The target was a dinitrogenase iron-molybdenum cofactor biosynthesis domain-containing protein from Paenibacillus.

Its sequence: MAYKLAVGSSDGEVVDQHFGRSERFYIYEVEDTGTWSLLEVRDNVTNREEGEHHGGELARTIDLLQDCSRVLVMQIGQGAQQSLKSLGITVYSSRGTVEDALGKLIAFESKRRNRSFLDRSQAE

The starting minibinder: HSLSEKEIMLEKYKEFMEDMDTMLPVAEKPEYKKVFEEAFKKSETPKEVFENIKKDNPELWKQNEDEILDFKDEFMALVQ

A model of the two together, with the target as the first chain:
Amino acid sequence: MAYKLAVGSSDGEVVDQHFGRSERFYIYEVEDTGTWSLLEVRDNVTNREEGEHHGGELARTIDLLQDCSRVLVMQIGQGAQQSLKSLGITVYSSRGTVEDALGKLIAFESKRRNRSFLDRSQAE
Amino acid sequence: HSLSEKEIMLEKYKEFMEDMDTMLPVAEKPEYKKVFEEAFKKSETPKEVFENIKKDNPELWKQNEDEILDFKDEFMALVQ
Repeated sequence: MAYKLAVGSSDGEVVDQHFGRSERFYIYEVEDTGTWSLLEVRDNVTNREEGEHHGGELARTIDLLQDCSRVLVMQIGQGAQQSLKSLGITVYSSRGTVEDALGKLIAFESKRRNRSFLDRSQAE
Repeated sequence: HSLSEKEIMLEKYKEFMEDMDTMLPVAEKPEYKKVFEEAFKKSETPKEVFENIKKDNPELWKQNEDEILDFKDEFMALVQ
């Protein structure tokens, strides 16, 4: 089953956004095969007047990403992480390139999903 | 001069944890780090580290088995 993954990045090349201050998310569609492609770019900046760096920014960012089941950012605070977790959104963090981080986490998650699925099938 | 077995263990542990930091969800990182830190503390040899992790944390081992075994094989080649 395909899923959406949001990457906090200013340029689409480096994971460089703190979740609470993210200006831009690159939305990827990830296939069951582990291949991934850029679907669209979502700007959070249209709601970021210079006087609104905090408070409602978390809720607006979460609303922007409601259809994503995974988020990759450079850093995230505990409050935001808990909010995303409560909504079933898995959070990853990296300080590397988007390509390297996505390649690693997607491959890893795919292997885990296969192992878990096979275990349930064989346990019955 | 030459690195001790424990120094080699610690160096390779740091490399492995950096890779796992990228691969693991943020919520899972603290438990993963604690499990490895405790295993290193109570183990005298590299082989004991992995035996203790598997015995004490069977679900974590199962969920991450391929990655842990790759690390073990690379690590054991360096210290053997």

The structures and binding effects described here, however believable, were all computed and never measured.

In the first step, the binder received alanine in place of Val26 and methionine in place of Glu28, and it scored below its parent, the starting design. Val26 had rested against the target's Gln81, Val91, Tyr92 and Ser93, with a backbone hydrogen bond to Val91, while Glu28 had formed a salt bridge with target Arg112. The variant could not be placed reliably, so its contacts were unknown. Alanine may have been too small to fill the valine's space.

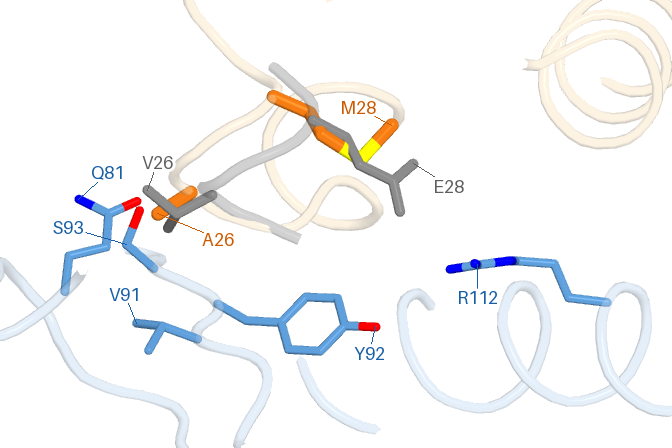
Alanine in place of Val26 and methionine in place of Glu28 near target Val91, Tyr92 and Arg112, with old side chains gray, new ones orange and target residues blue. Throughout, dashed lines are the polar contacts of just the one model drawn; the text counts only contacts that most of the models share.

The second step put lysine in place of Ser2, methionine in place of Tyr13, asparagine in place of Glu28 and lysine in place of Glu67. Predicted binding was greatly reduced, and no dependable complex emerged. Ser2 and Tyr13 had made no lasting contact, but the two glutamates had paired with target Arg112 and Arg115. A lysine facing those arginines could have been repelled, although the four mutations could not be judged separately.

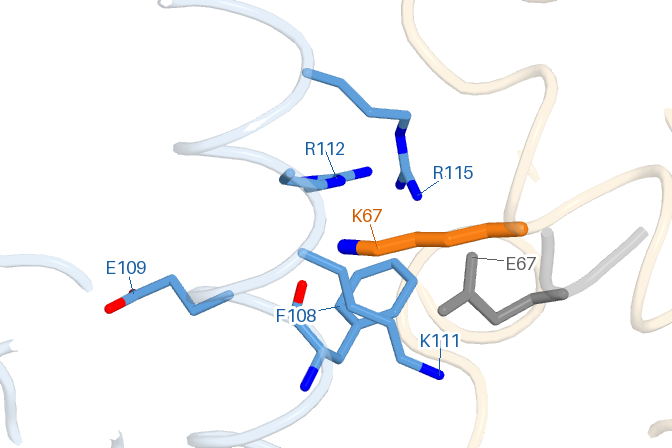
Lysine in place of Glu67, with target Phe108, Arg112 and Arg115.

Next came alanine in place of Met23, asparagine in place of Glu28, glutamate in place of Pro30 and lysine in place of Glu67. This variant came out far behind in the prediction, its position on the target unresolved. Pro30 had been outside the interface, whereas Met23 had lain against target Lys104 and Phe108. Shortening it probably added a loss of hydrophobic packing to the same two charge changes as before.

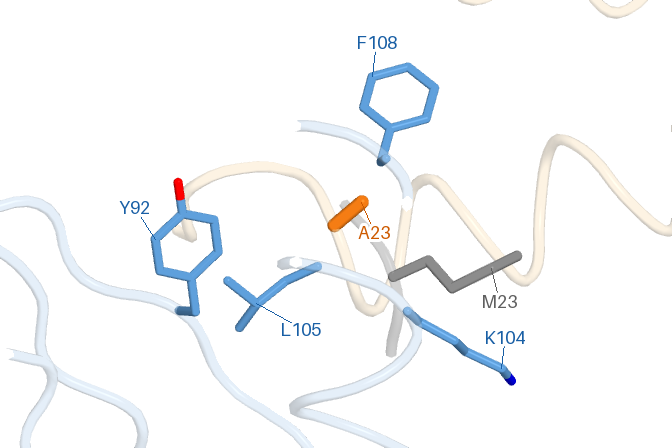
Alanine in place of Met23, with target Lys104, Leu105 and Phe108.

With tyrosine in place of both Thr22 and Met23, the design scored below the parent. These neighbors on the binder's first helix had covered Ala101, Lys104 and Phe108 on a target helix. Two aromatic rings may have been too bulky for that space, but there was no trustworthy arrangement in which to check.

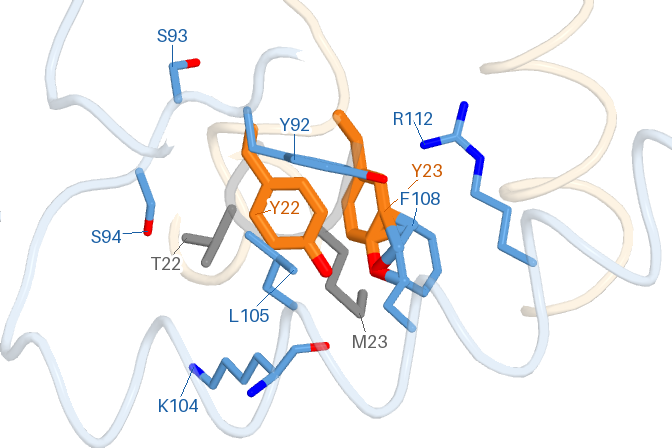
Tyrosine in place of Thr22 and Met23, with target Tyr92, Lys104 and Phe108.

The fifth step introduced phenylalanine in place of Leu24 and glutamate in place of Gln63, and predicted binding was sharply reduced. Leu24, in the loop after the first helix, had leaned on target Phe108, and Gln63 had made a backbone hydrogen bond to target Arg115. The new complex was uncertain. Since glutamate offers the same backbone, I suspected the larger ring at position 24, though neither mutation was tested alone.

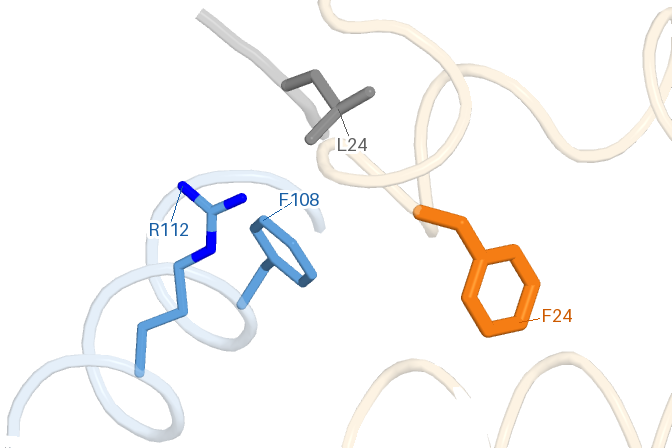
Phenylalanine in place of Leu24, with target Phe108 and Arg112.

Then came glutamate in place of both Asp19 and Asp21, and isoleucine in place of both Leu24 and Glu28. The design scored far below the parent and found no clear seat on the target. Asp21 had only grazed target Ser93, but Asp19 and Glu28 had formed salt bridges with target Lys104 and Arg112, and Leu24 had met Phe108. Even conservative mutations alter reach or branching, and these may have disturbed several contacts at once.

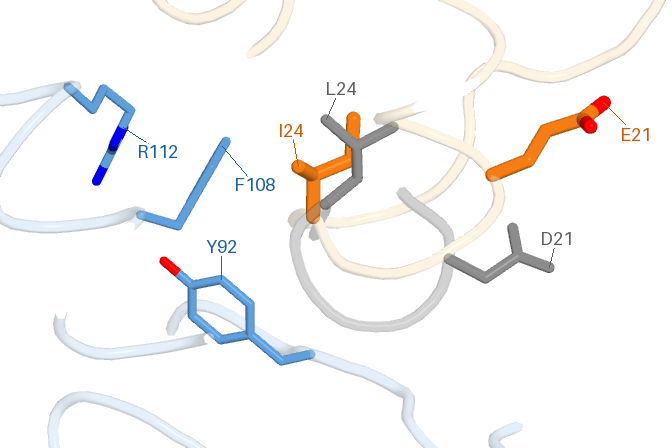
Isoleucine in place of Leu24 and glutamate in place of Asp21, with target Tyr92, Phe108 and Arg112.

The seventh step, still from the starting design, put alanine in place of both Glu65 and Glu67 on the fourth helix. Predicted binding was improved, and this became the parent. Position 65 brushed target Arg115 before and after. Position 67 gave up its salt bridge with Arg115, kept its contact with target Phe108 and now also nestled against Arg112. Nearby, binder Asp70 gained packing against target Lys111, while binder Asn64 lost its hydrogen bond to Arg112. Small, helix-favoring alanines may have let the helix settle more snugly, outweighing the polar losses.

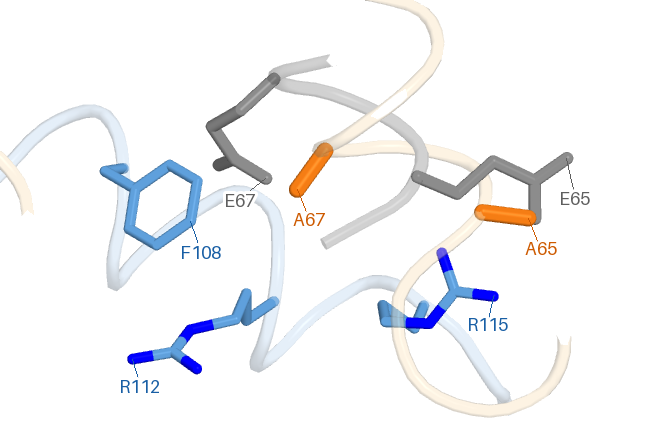
Alanine in place of Glu65 and Glu67, with target Phe108, Arg112 and Arg115.

On that parent, alanine in place of Pro25 and glycine in place of Ala65 came out far behind in the prediction, leaving no credible docking. Pro25 had sat against Thr90 and Tyr92 on a target strand. Proline restrains a loop and glycine tends to loosen a helix, so both mutations could have made the binding surface too flexible.

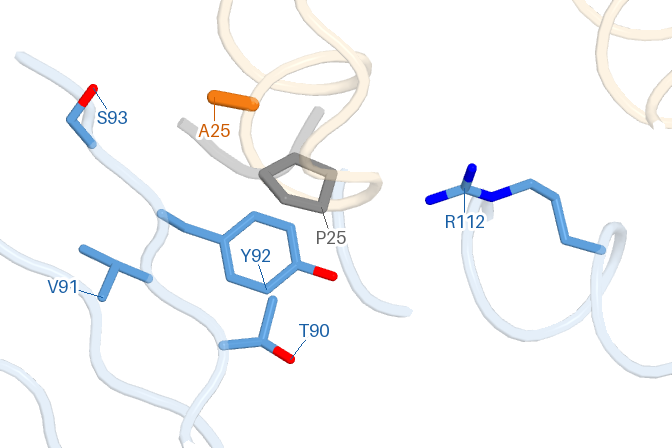
Alanine in place of Pro25, with target Thr90 and Tyr92.

With tryptophan in place of Leu24 and arginine in place of Ala27, predicted binding was again greatly reduced. Leu24 had fitted against target Phe108, and Ala27 had scarcely reached target Gln81. Both replacements were much larger, which made crowding a reasonable guess, but the modelled complex was too uncertain to show it.

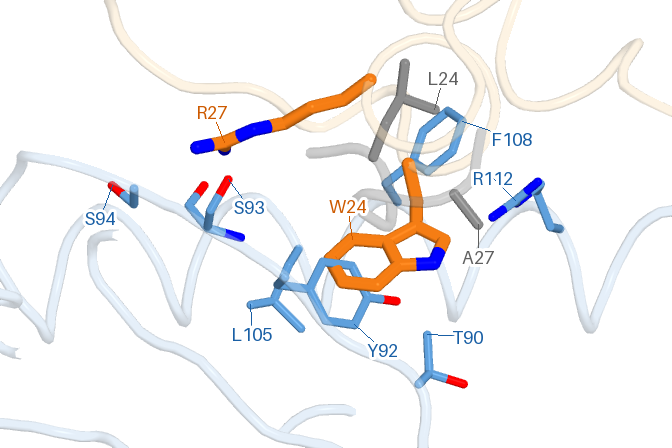
Tryptophan in place of Leu24 and arginine in place of Ala27, with target Tyr92 and Phe108.

The tenth step was a single mutation, alanine in place of Asp70, which scored above the parent and was kept. The aspartate had lain against target Lys111 and formed a salt bridge with it. Alanine still touched Lys111 and also reached target Phe108, while binder Asp66 lost its salt bridge with target Arg115. Here the gain belonged to one mutation, and it suggested that a compact nonpolar contact beside the phenylalanine was worth more than those charge pairs, for which water competes.

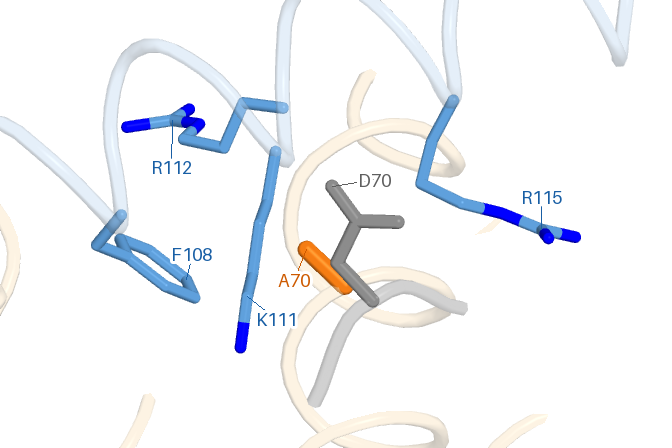
Alanine in place of Asp70, with target Phe108 and Lys111.

Asparagine in place of Val26, together with tyrosine in place of Phe71, scored far below the new parent. Asn26 kept the backbone bond to target Val91 and added hydrogen bonds to target Gln81 and Ser93, but binder Lys29 lost its own bond to Ser93. Tyr71 met target Phe108, as the phenylalanine had. Both mutations put polar groups at nonpolar positions, and the cost of stripping water from them may have exceeded what the new bonds repaid.

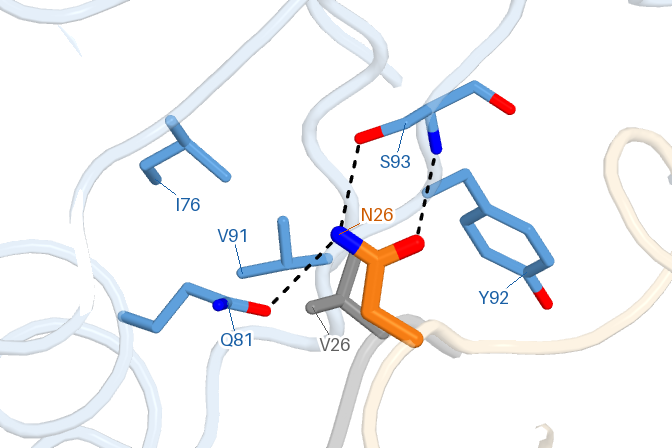
Asparagine in place of Val26, with target Gln81, Val91 and Ser93.

The twelfth step brought arginine in place of Lys54 and leucine in place of Phe71. It came out ahead in the prediction, and both mutations were carried forward. Position 54 had no stable contact in either form, and position 71 stayed against target Phe108. Leucine may have fitted that ring more comfortably, but the contacts did not explain the gain.

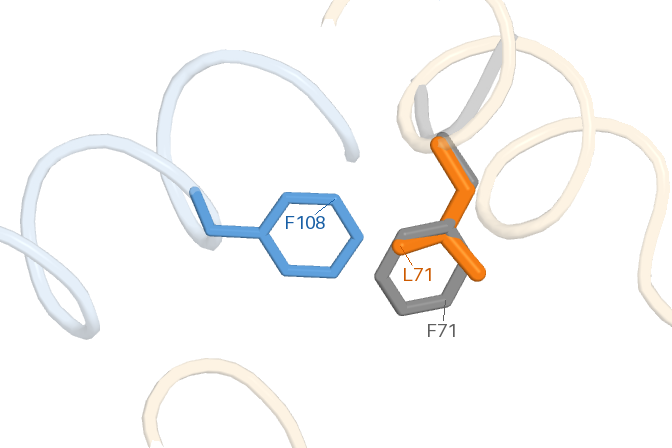
Leucine in place of Phe71, with target Phe108.

Tyrosine in place of Met23 and asparagine in place of Glu28 followed, and predicted binding was strongly reduced. Tyr23 still touched target Lys104 and Phe108, but binder Leu24 lost its hold on Phe108. Asn28 made no regular contact, and target Arg112 paired with binder Asp66 instead. The rigid tyrosine might have displaced its neighbor, a reading consistent with the earlier pair of tyrosines.

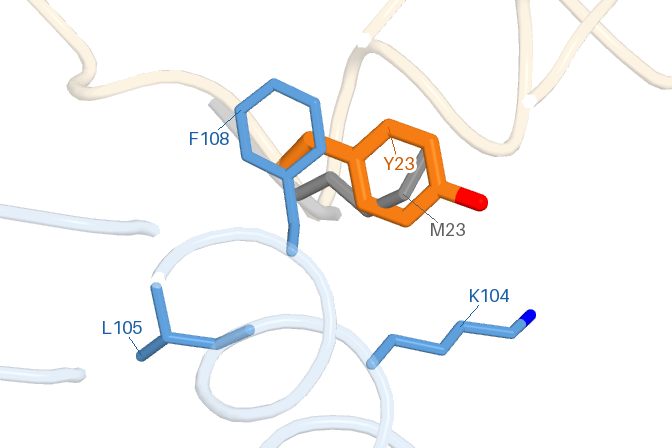
Tyrosine in place of Met23, with target Lys104, Leu105 and Phe108.

The fourteenth step combined methionine in place of Glu28, phenylalanine in place of Tyr32, glutamate in place of Lys62 and histidine in place of Glu74. It scored above the parent and replaced it. Positions 32 and 62 had no persistent contact before or after. Met28 and His74 only skimmed target Arg112 and Lys111, where the glutamates had made salt bridges, and binder Asp66 picked up a bridge to Arg112. The source of the gain was unclear. Still, Met28 was tolerated here, which pointed toward Ala26 as the likelier trouble in the first step.

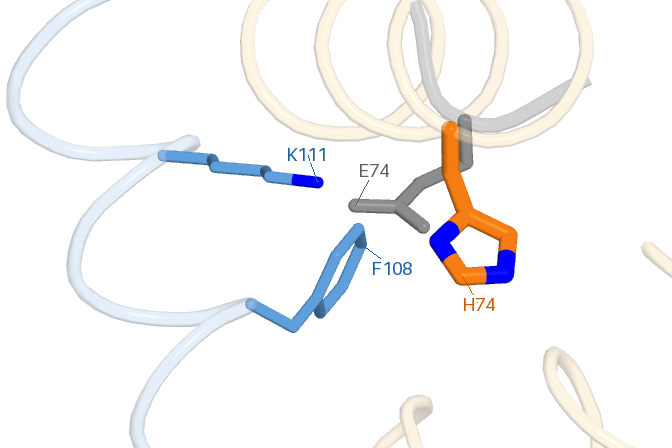
Histidine in place of Glu74, with target Phe108 and Lys111.

Alanine in place of Pro25 and glycine in place of Val26 came out far behind in the prediction, with no settled binding geometry. The original pair had covered the target strand from Thr90 to Ser93. Glycine could in principle still make the backbone bond to target Val91, but the packing and stiffness supporting that bond were probably gone.

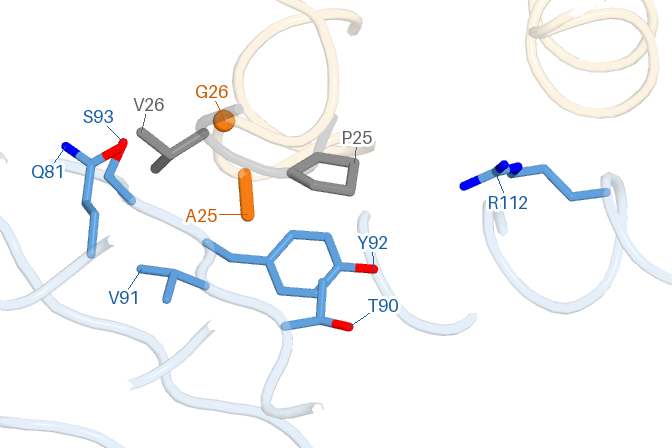
Alanine in place of Pro25 and glycine in place of Val26, with target Thr90 through Ser93.

The next step put valine in place of Met23, isoleucine in place of Leu24, methionine in place of Val26 and tyrosine in place of His74. It scored far below the parent. Positions 23 and 24 kept their partners, and Tyr74 made no lasting contact. Met26 retained the bond to target Val91 but lay against Ile76 and Gln81, leaving Tyr92 and Ser93. Packing against target Lys104 shifted from binder Thr22 to Asp19. All this suggested that shape mattered even among hydrophobic side chains.

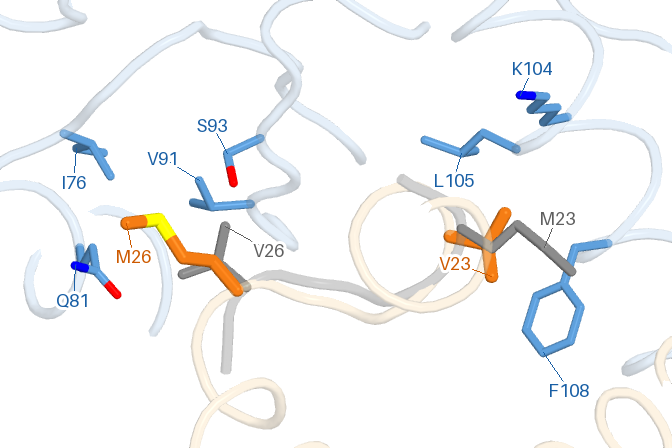
Methionine in place of Val26 and valine in place of Met23, with target Ile76, Gln81, Val91, Lys104 and Phe108.

Then the binder received threonine in place of Asp19, glutamate in place of Asp21, and leucine in place of both Met23 and Val26. Predicted binding was greatly reduced, and the variant had no convincing placement. Asp21 had been marginal, but threonine could not reproduce the salt bridge from Asp19 to target Lys104. The leucines may also have matched target Phe108 and the strand less well than the residues they replaced.

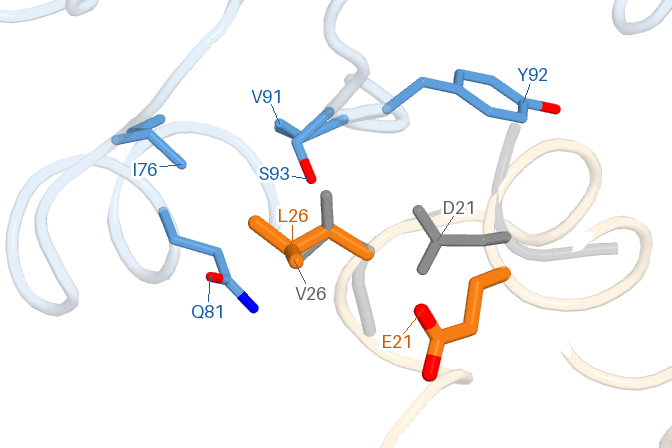
Leucine in place of Val26 and glutamate in place of Asp21, with target Gln81, Val91, Tyr92 and Ser93.

The best design overall came from the fourteenth step. It scored far above the start, with a confidently predicted interface, and carried Met28, Phe32, Arg54, Glu62, Ala65, Ala67, Ala70, Leu71 and His74.

Its sequence: HSLSEKEIMLEKYKEFMEDMDTMLPVAMKPEFKKVFEEAFKKSETPKEVFENIRKDNPELWEQNADAILALKDHFMALVQ

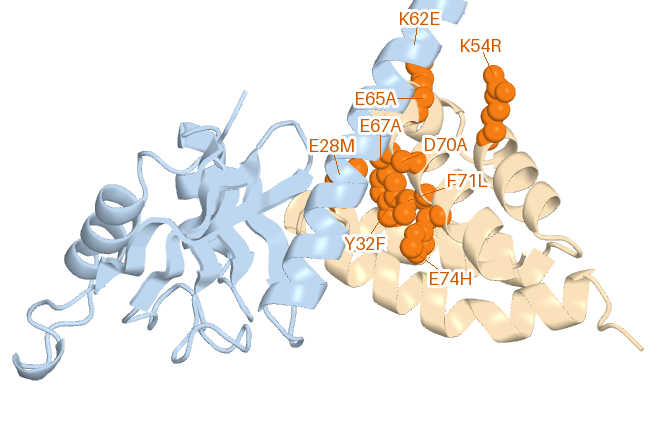
The final complex, with the target pale blue, the binder pale orange and side chains that differ from the start as orange spheres.

So what did this target want? Along its strand, the predictions favored a rigid proline at binder position 25 and a compact valine at 26, whose backbone bonded to target Val91, with binder Lys29 bonding to target Ser93. Around target Phe108, they favored nonaromatic, nonpolar side chains: the binder's Met23, Leu24, Ala70 and Leu71, with a small Ala67 against neighboring Arg112. Binder Thr22 rested on target Ala101 and Lys104, and binder Leu69 on Arg115. The binder's Asp19, Asp66 and Asp73 supplied salt bridges to target Lys104, Arg112 and Arg115, respectively, although several other bridges proved expendable.

The things to avoid were inferred from combined mutations, so they were less certain. The predictions went against reshaping or loosening binder positions 23 to 26, putting aromatic rings at 22 to 24, and placing lysine at 67. They favored leaving that stretch intact and giving the fourth helix small nonpolar side chains at 67 and 70, even at the price of a salt bridge.